Target, a BLUF domain-containing protein from Pseudomonadota: MDMSDLACWMYISRATILREDADQAIDAIVAVSRPRNAALQITGALVFSGDSFAQAIEGPAEAVAELRALIARDMRHAELMTVADGEQSSRDFASWSLAYSGTAHFVAREIERIRAAIHSEPYHSQRDLRRLLGELSS

Starting design, an 81-residue minibinder: MSKEEEIDKIIEKYDPQIEKIVKSALEEGKKNGLSKWQAKQKLFKKMDELLEQFKNTDFDYDDIAKALFKRIMKLFNRLRR

The binder's second helix lay along a target strand and loop spanning Leu98 to Ala104. Its third helix faced the target helix bearing Phe106, Arg109, Glu110 and Arg113, and the C-terminal stretch ending at Ser138. Below, residues numbered 98 or higher belong to the target, and the rest to the binder.

All structures and binding effects were computed predictions, not measurements. Each variant was built on and compared with the baseline, the best design up to that point.

## Variant 1: p.Trp37Tyr

Binder Trp37, in helix 2, packed against target Leu98, Tyr100 and Ser101. The substitution was predicted to strengthen binding and entered the baseline. Tyrosine kept that packing and added hydrogen bonds to Ser101, including its backbone. An aromatic ring with a hydroxyl probably suited this partly polar patch.

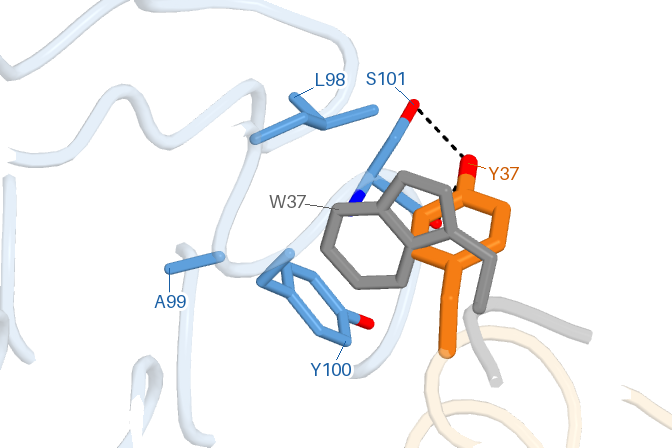
Close-up of p.Trp37Tyr with the old side chain gray, the new one orange, and target Leu98, Ala99, Tyr100 and Ser101 blue. Each close-up shows one of several predicted models, with close polar atoms joined by dashes; the discussion ignores those that don't recur across predictions.

## Variant 2: p.Lys66Arg

Lys66, in helix 3, sat near the like charge of target Arg113. With arginine introduced, the prediction was looser binding, and the baseline stood. Arg66 formed a salt bridge with Glu110 but remained near Arg113. In this setting, the new pairing apparently brought no net benefit.

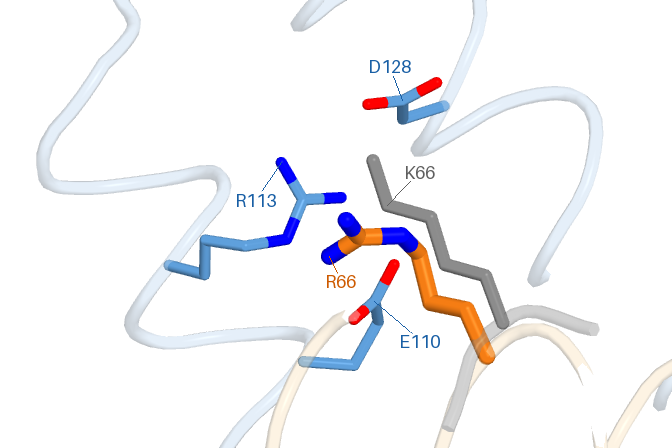
p.Lys66Arg with target Glu110, Arg113 and Asp128.

## Variant 3: p.Asp48Glu

Asp48, in helix 2, rested against target Ala104 and His105 and hydrogen-bonded to the backbone of His105 and Phe106. The computed result was a far worse binder, which was discarded. No reliable complex emerged. The charge was unchanged, so the extra length may have fitted poorly with the rest of this particular interface.

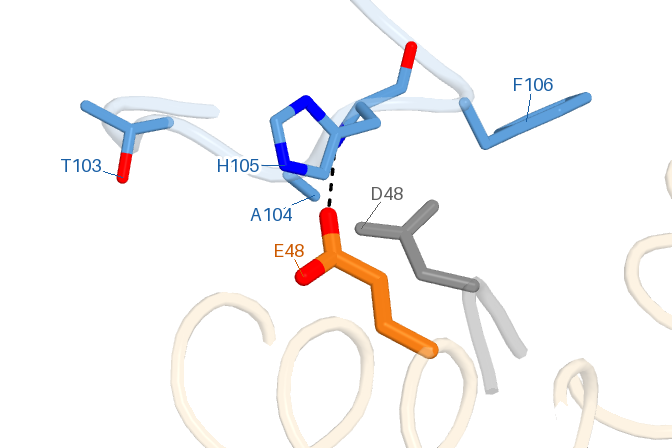
p.Asp48Glu with target Thr103, Ala104, His105 and Phe106.

## Variant 4: p.Asp48Ala

Next, the same backbone-bonding aspartate became alanine. Predicted call: greatly reduced binding, so Asp48 stayed. The binder's placement was uncertain. A methyl group cannot accept hydrogen bonds from backbone amides, so the substitution probably removed an anchor.

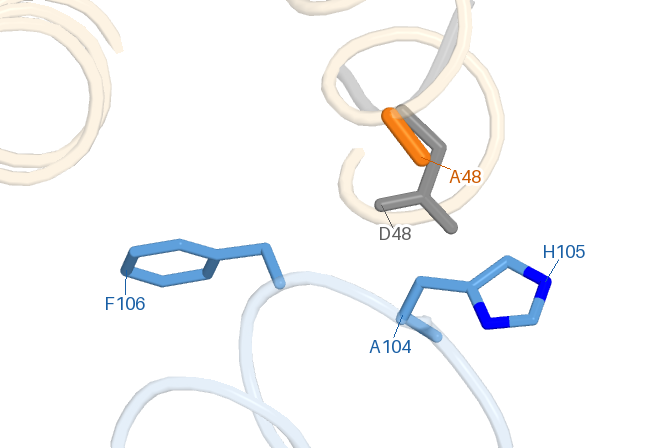
p.Asp48Ala laid onto the earlier design's pose, with target Ala104, His105 and Phe106.

## Variant 5: p.Ile72Val

Ile72, in helix 3, made no lasting target contact. With valine in place, modelled binding was much weaker than the baseline's, and the variant was dropped. Val72 also stayed off the target. Binder Phe44 and Leu51 gained packing on Phe106, while Ala65 lost it and Lys45 left Ala104. Altered packing within the binder may have shifted its helices.

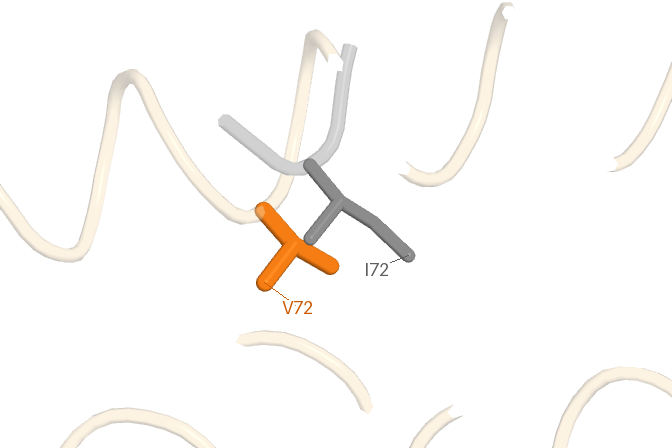
p.Ile72Val, with no target residue close enough to be drawn.

## Variant 6: p.Tyr37Lys/p.Tyr61Ala

Tyr37 covered target Leu98, Tyr100 and Ser101, while Tyr61, in helix 3, leaned on Arg109. The pair was predicted to weaken binding sharply and was rejected. No dependable pose was found. Losing aromatic surface on both helices was a plausible cause, though neither substitution was isolated.

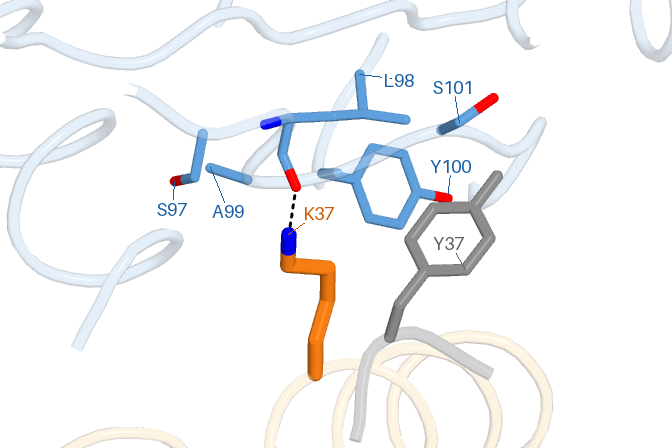
p.Tyr37Lys with target Ser97, Leu98, Ala99, Tyr100 and Ser101.

## Variant 7: p.Phe69Tyr

Phe69, in helix 3, nestled among target Phe106, Leu132, Glu135 and Leu136. Introducing tyrosine gave far looser predicted binding, so phenylalanine stayed. The complex could not be modelled with confidence. This largely hydrophobic pocket probably lacked room or a bonding partner for a hydroxyl.

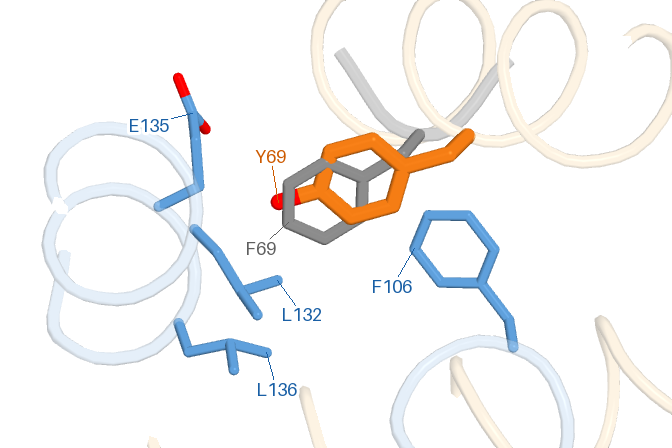
p.Phe69Tyr with target Phe106, Leu132, Glu135 and Leu136.

## Variant 8: p.Phe44Tyr/p.Phe69Asn

Phe44, in helix 2, touched target Tyr100, Val107 and Leu136, adjoining the pocket of Phe69. The prediction was a much worse binder, again set aside, with no trustworthy pose. Both substitutions put polar groups against a greasy surface, which likely carried a cost, but their shares could not be separated.

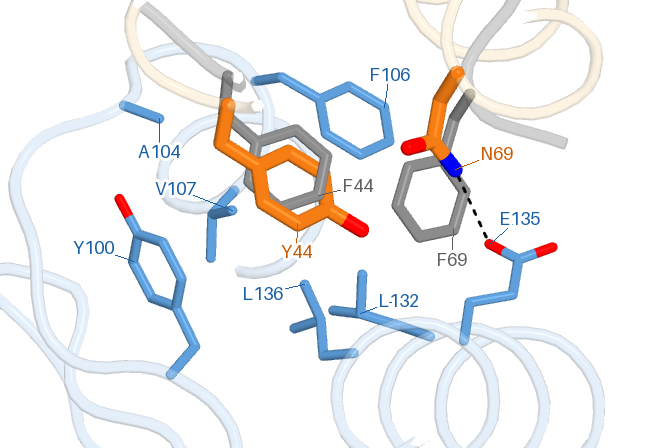
p.Phe44Tyr/p.Phe69Asn with target Tyr100, Ala104, Phe106, Val107, Leu132, Glu135 and Leu136.

## Variant 9: p.Phe44Leu/p.Lys70Arg

Phe44 still met target Tyr100, Val107 and Leu136, whereas Lys70, in helix 3, had no steady partner. Predicted call: enhanced binding, and both substitutions were carried forward. Leu44 packed only on Tyr100, and Arg70 approached the like-charged Arg131. Elsewhere, Tyr37 reached Ala99 and Lys66 reached Glu110, while Lys40 lost a bond to Ser138. These contacts did not clearly explain the gain.

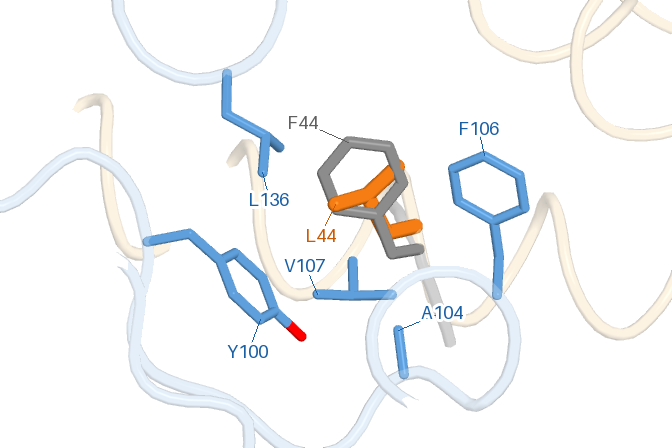
p.Phe44Leu with target Tyr100, Ala104, Phe106, Val107 and Leu136.

## Variant 10: p.Lys66Ala/p.Asn77Tyr/p.Arg80Asn

Lys66 packed on target Glu110 and Arg113 and formed a salt bridge with Asp128. Farther along helix 3, Asn77 and Arg80 hydrogen-bonded to Ser138. With all three substituted, computed binding was weaker than for the baseline, which was retained. Tyr77 bonded to the Leu136 backbone and packed on Ser138, but Ala66 only grazed Phe106 and Asn80 disengaged. The losses probably outweighed the new contacts.

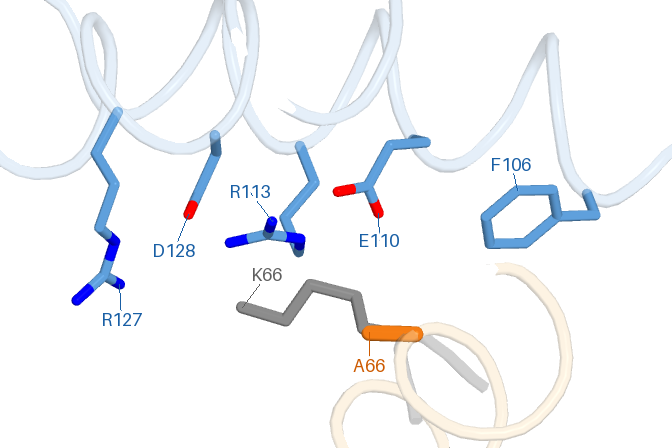
p.Lys66Ala with target Phe106, Glu110, Arg113, Arg127 and Asp128.

## Variant 11: p.Gln41Asp

Gln41, in helix 2, hydrogen-bonded to the backbone of target Ser101. The substitution was predicted to strengthen binding greatly and joined the baseline. Asp41 packed on Tyr100 and Gly102 and bonded to Tyr100 and the backbone of Thr103 and Ala104. Lys45 also engaged Thr103, although Asn77 lost its bond to Ser138. The short carboxylate seemed well placed to accept hydrogen bonds from the loop's amides.

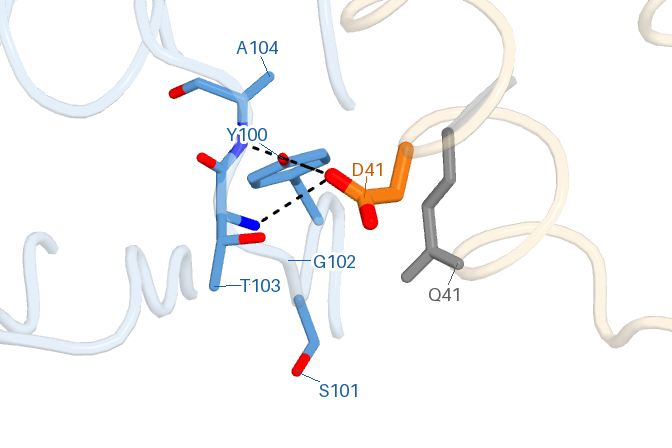
p.Gln41Asp with target Tyr100, Ser101, Gly102, Thr103 and Ala104.

## Variant 12: p.Ser2Thr/p.Asn77His

Ser2, in the binder's N-terminal loop, had no regular target contact, and Asn77 rested on Ser138. Introducing the pair left predicted binding steady, and neither was kept. Thr2 remained unengaged. His77 added a bond to the Glu135 backbone while Arg80 lost its bond to Ser138, possibly an even trade.

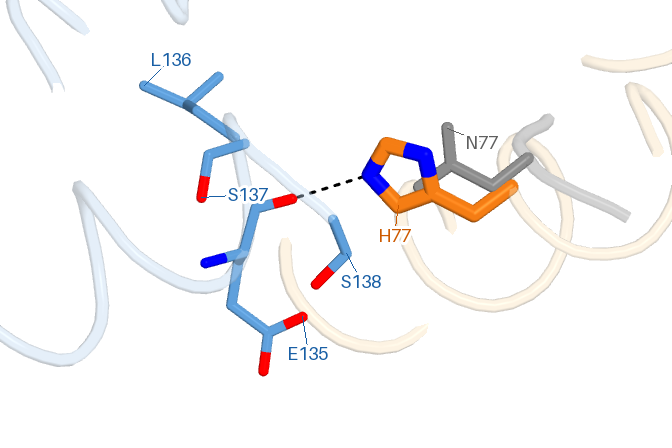
p.Asn77His with target Glu135, Leu136, Ser137 and Ser138.

## Variant 13: p.Lys66Arg/p.Asn77His

Lys66 now packed on target Phe106 and Glu110 and paired with Asp128, near Arg113 and Arg127. Asn77 lay against Ser138. The computed result was essentially no change in binding, so the baseline held. Arg66 swapped the Asp128 salt bridge for one with Glu110, and His77 bonded to Glu135 as Arg80 released Ser138. The exchanges appeared to balance.

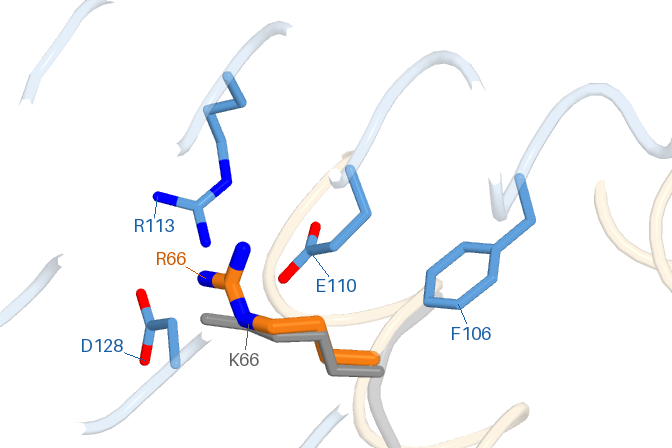
p.Lys66Arg with target Phe106, Glu110, Arg113 and Asp128.

## Variant 14: p.Asn77His

Asn77, packed on target Ser138, was then substituted alone. Predicted call: no appreciable effect on binding, and asparagine stayed. His77 bonded to the backbone of Glu135 and Ser138, but Arg80 again lost its bond. Rearranging hydrogen bonds at this presumably flexible chain end seemed to yield little.

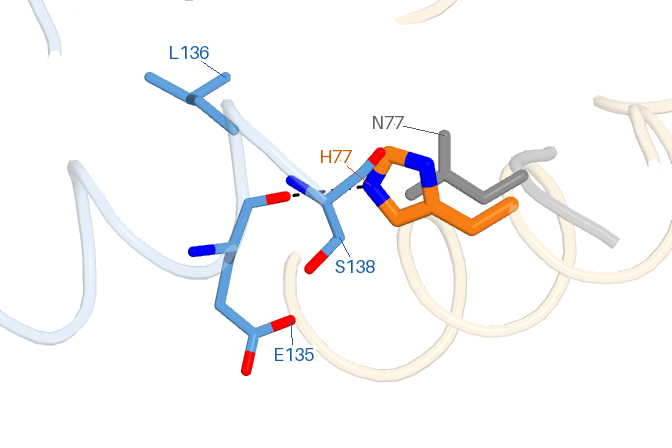
p.Asn77His with target Glu135, Leu136 and Ser138.

## Variant 15: p.Lys40Ile/p.Asp48Glu/p.Lys66Arg

Lys40, in helix 2, bonded to the backbone of target Ala99 and Leu136, and Asp48 to that of His105 and Phe106. Lys66 paired with Asp128. With the three substitutions in place, modelled binding was stronger, and this variant became the baseline.

Ile40 packed on Tyr100, Glu48 preserved the backbone bonds and touched Ala104, and Arg66 paired with Glu110. Leu44 also reached Ala104, and Lys36 bonded to Ser138 as Arg80 let go. Both p.Asp48Glu and p.Lys66Arg had scored worse alone on an earlier baseline, so their effects probably depended on the surrounding residues. No single substitution could be credited.

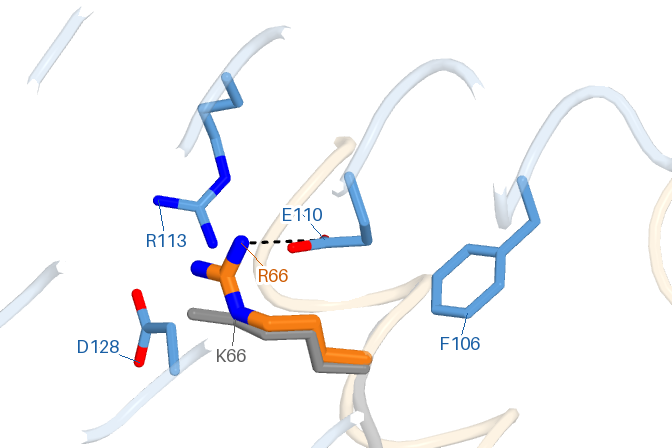
p.Lys66Arg with target Phe106, Glu110, Arg113 and Asp128.

## Variant 16: p.Lys36Gln/p.Ile40Arg/p.Glu48Asn

Along helix 2, Lys36 bonded to target Ser138, Ile40 packed on Tyr100, and Glu48 held the backbone of His105 and Phe106. The combination was predicted to weaken binding severely and was discarded. Gln36 lost contact, Arg40 traded Tyr100 for backbone bonds to Ala99 and Leu136, and Asn48 scarcely brushed its partners. Losing the carboxylate anchor was a plausible contributor, consistent with p.Asp48Ala.

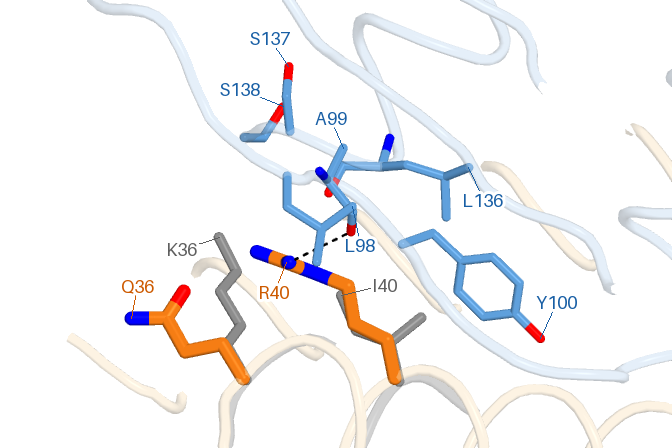
p.Lys36Gln/p.Ile40Arg with target Leu98, Ala99, Tyr100, Leu136, Ser137 and Ser138.

## Variant 17: p.Asp62Glu/p.Asn77His

Asp62, in helix 3, formed a salt bridge with target Arg109 near the like-charged Glu110, and Asn77 bonded to Ser138. Introducing both substitutions gave steady predicted binding, leaving the baseline in place. Glu62 kept the bridge and was no longer close to Glu110, while His77 bonded to the Glu135 and Leu136 backbone. Either acid apparently could serve Arg109.

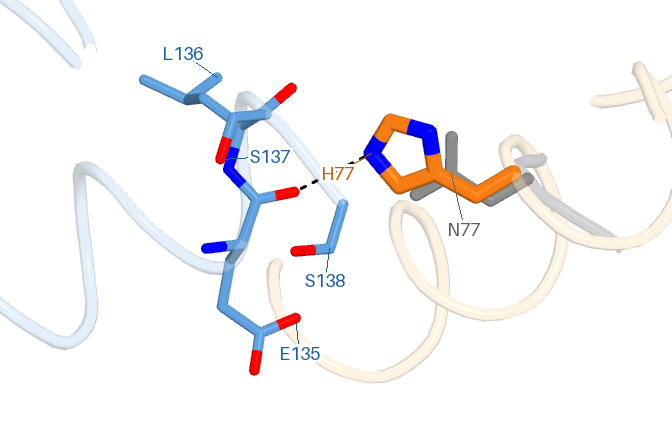
p.Asn77His with target Glu135, Leu136, Ser137 and Ser138.

## Variant 18: p.Lys45His

Lys45, in helix 2, hydrogen-bonded to target Thr103 and packed on Thr103 and Ala104. The prediction was no real change in binding, and lysine was retained. His45 reproduced those contacts, suggesting that lysine's full positive charge was dispensable here.

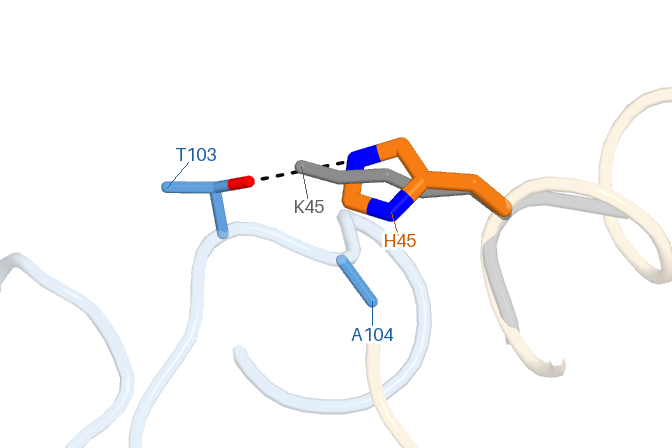
p.Lys45His with target Thr103 and Ala104.

## The resulting design

Variant 15 was the best overall, with a confidently modelled interface and far better predicted binding than the start. It carried p.Trp37Tyr/p.Lys40Ile/p.Gln41Asp/p.Phe44Leu/p.Asp48Glu/p.Lys66Arg/p.Lys70Arg.

Final sequence: MSKEEEIDKIIEKYDPQIEKIVKSALEEGKKNGLSKYQAIDKLLKKMEELLEQFKNTDFDYDDIARALFRRIMKLFNRLRR

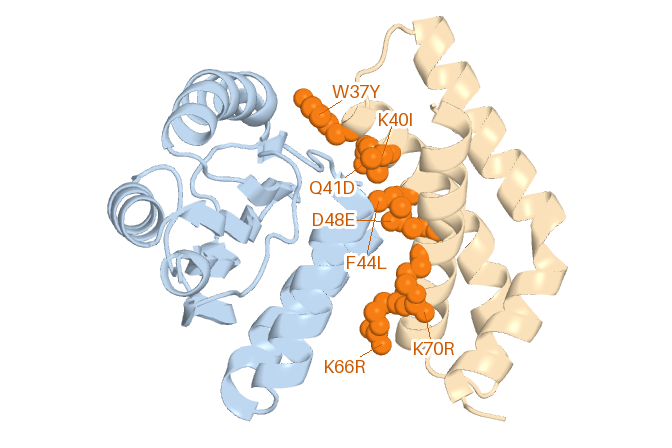
The final complex, with the target pale blue, the binder pale orange, and side chains differing from the start as orange spheres.

The predictions favored carboxylates facing the target's backbone: aspartate at binder position 41 for Thr103 and Ala104, and an acid at 48 for His105 and Phe106, its preferred length depending on context. They also favored tyrosine at 37 against Leu98 to Ser101, and phenylalanine at 69 among Phe106, Leu132 and Leu136. Nonpolar residues at 40 and 44 on Tyr100, and arginine at 66 beside Glu110, were supported only in combinations. Either acid at 62 paired with Arg109, and histidine at 45 or 77 made little difference. The predictions argued against polar groups at 69, removing the charge at 48, stripping the rings from 37 and 61 together, and shortening Ile72, even though it made no steady contact with the target.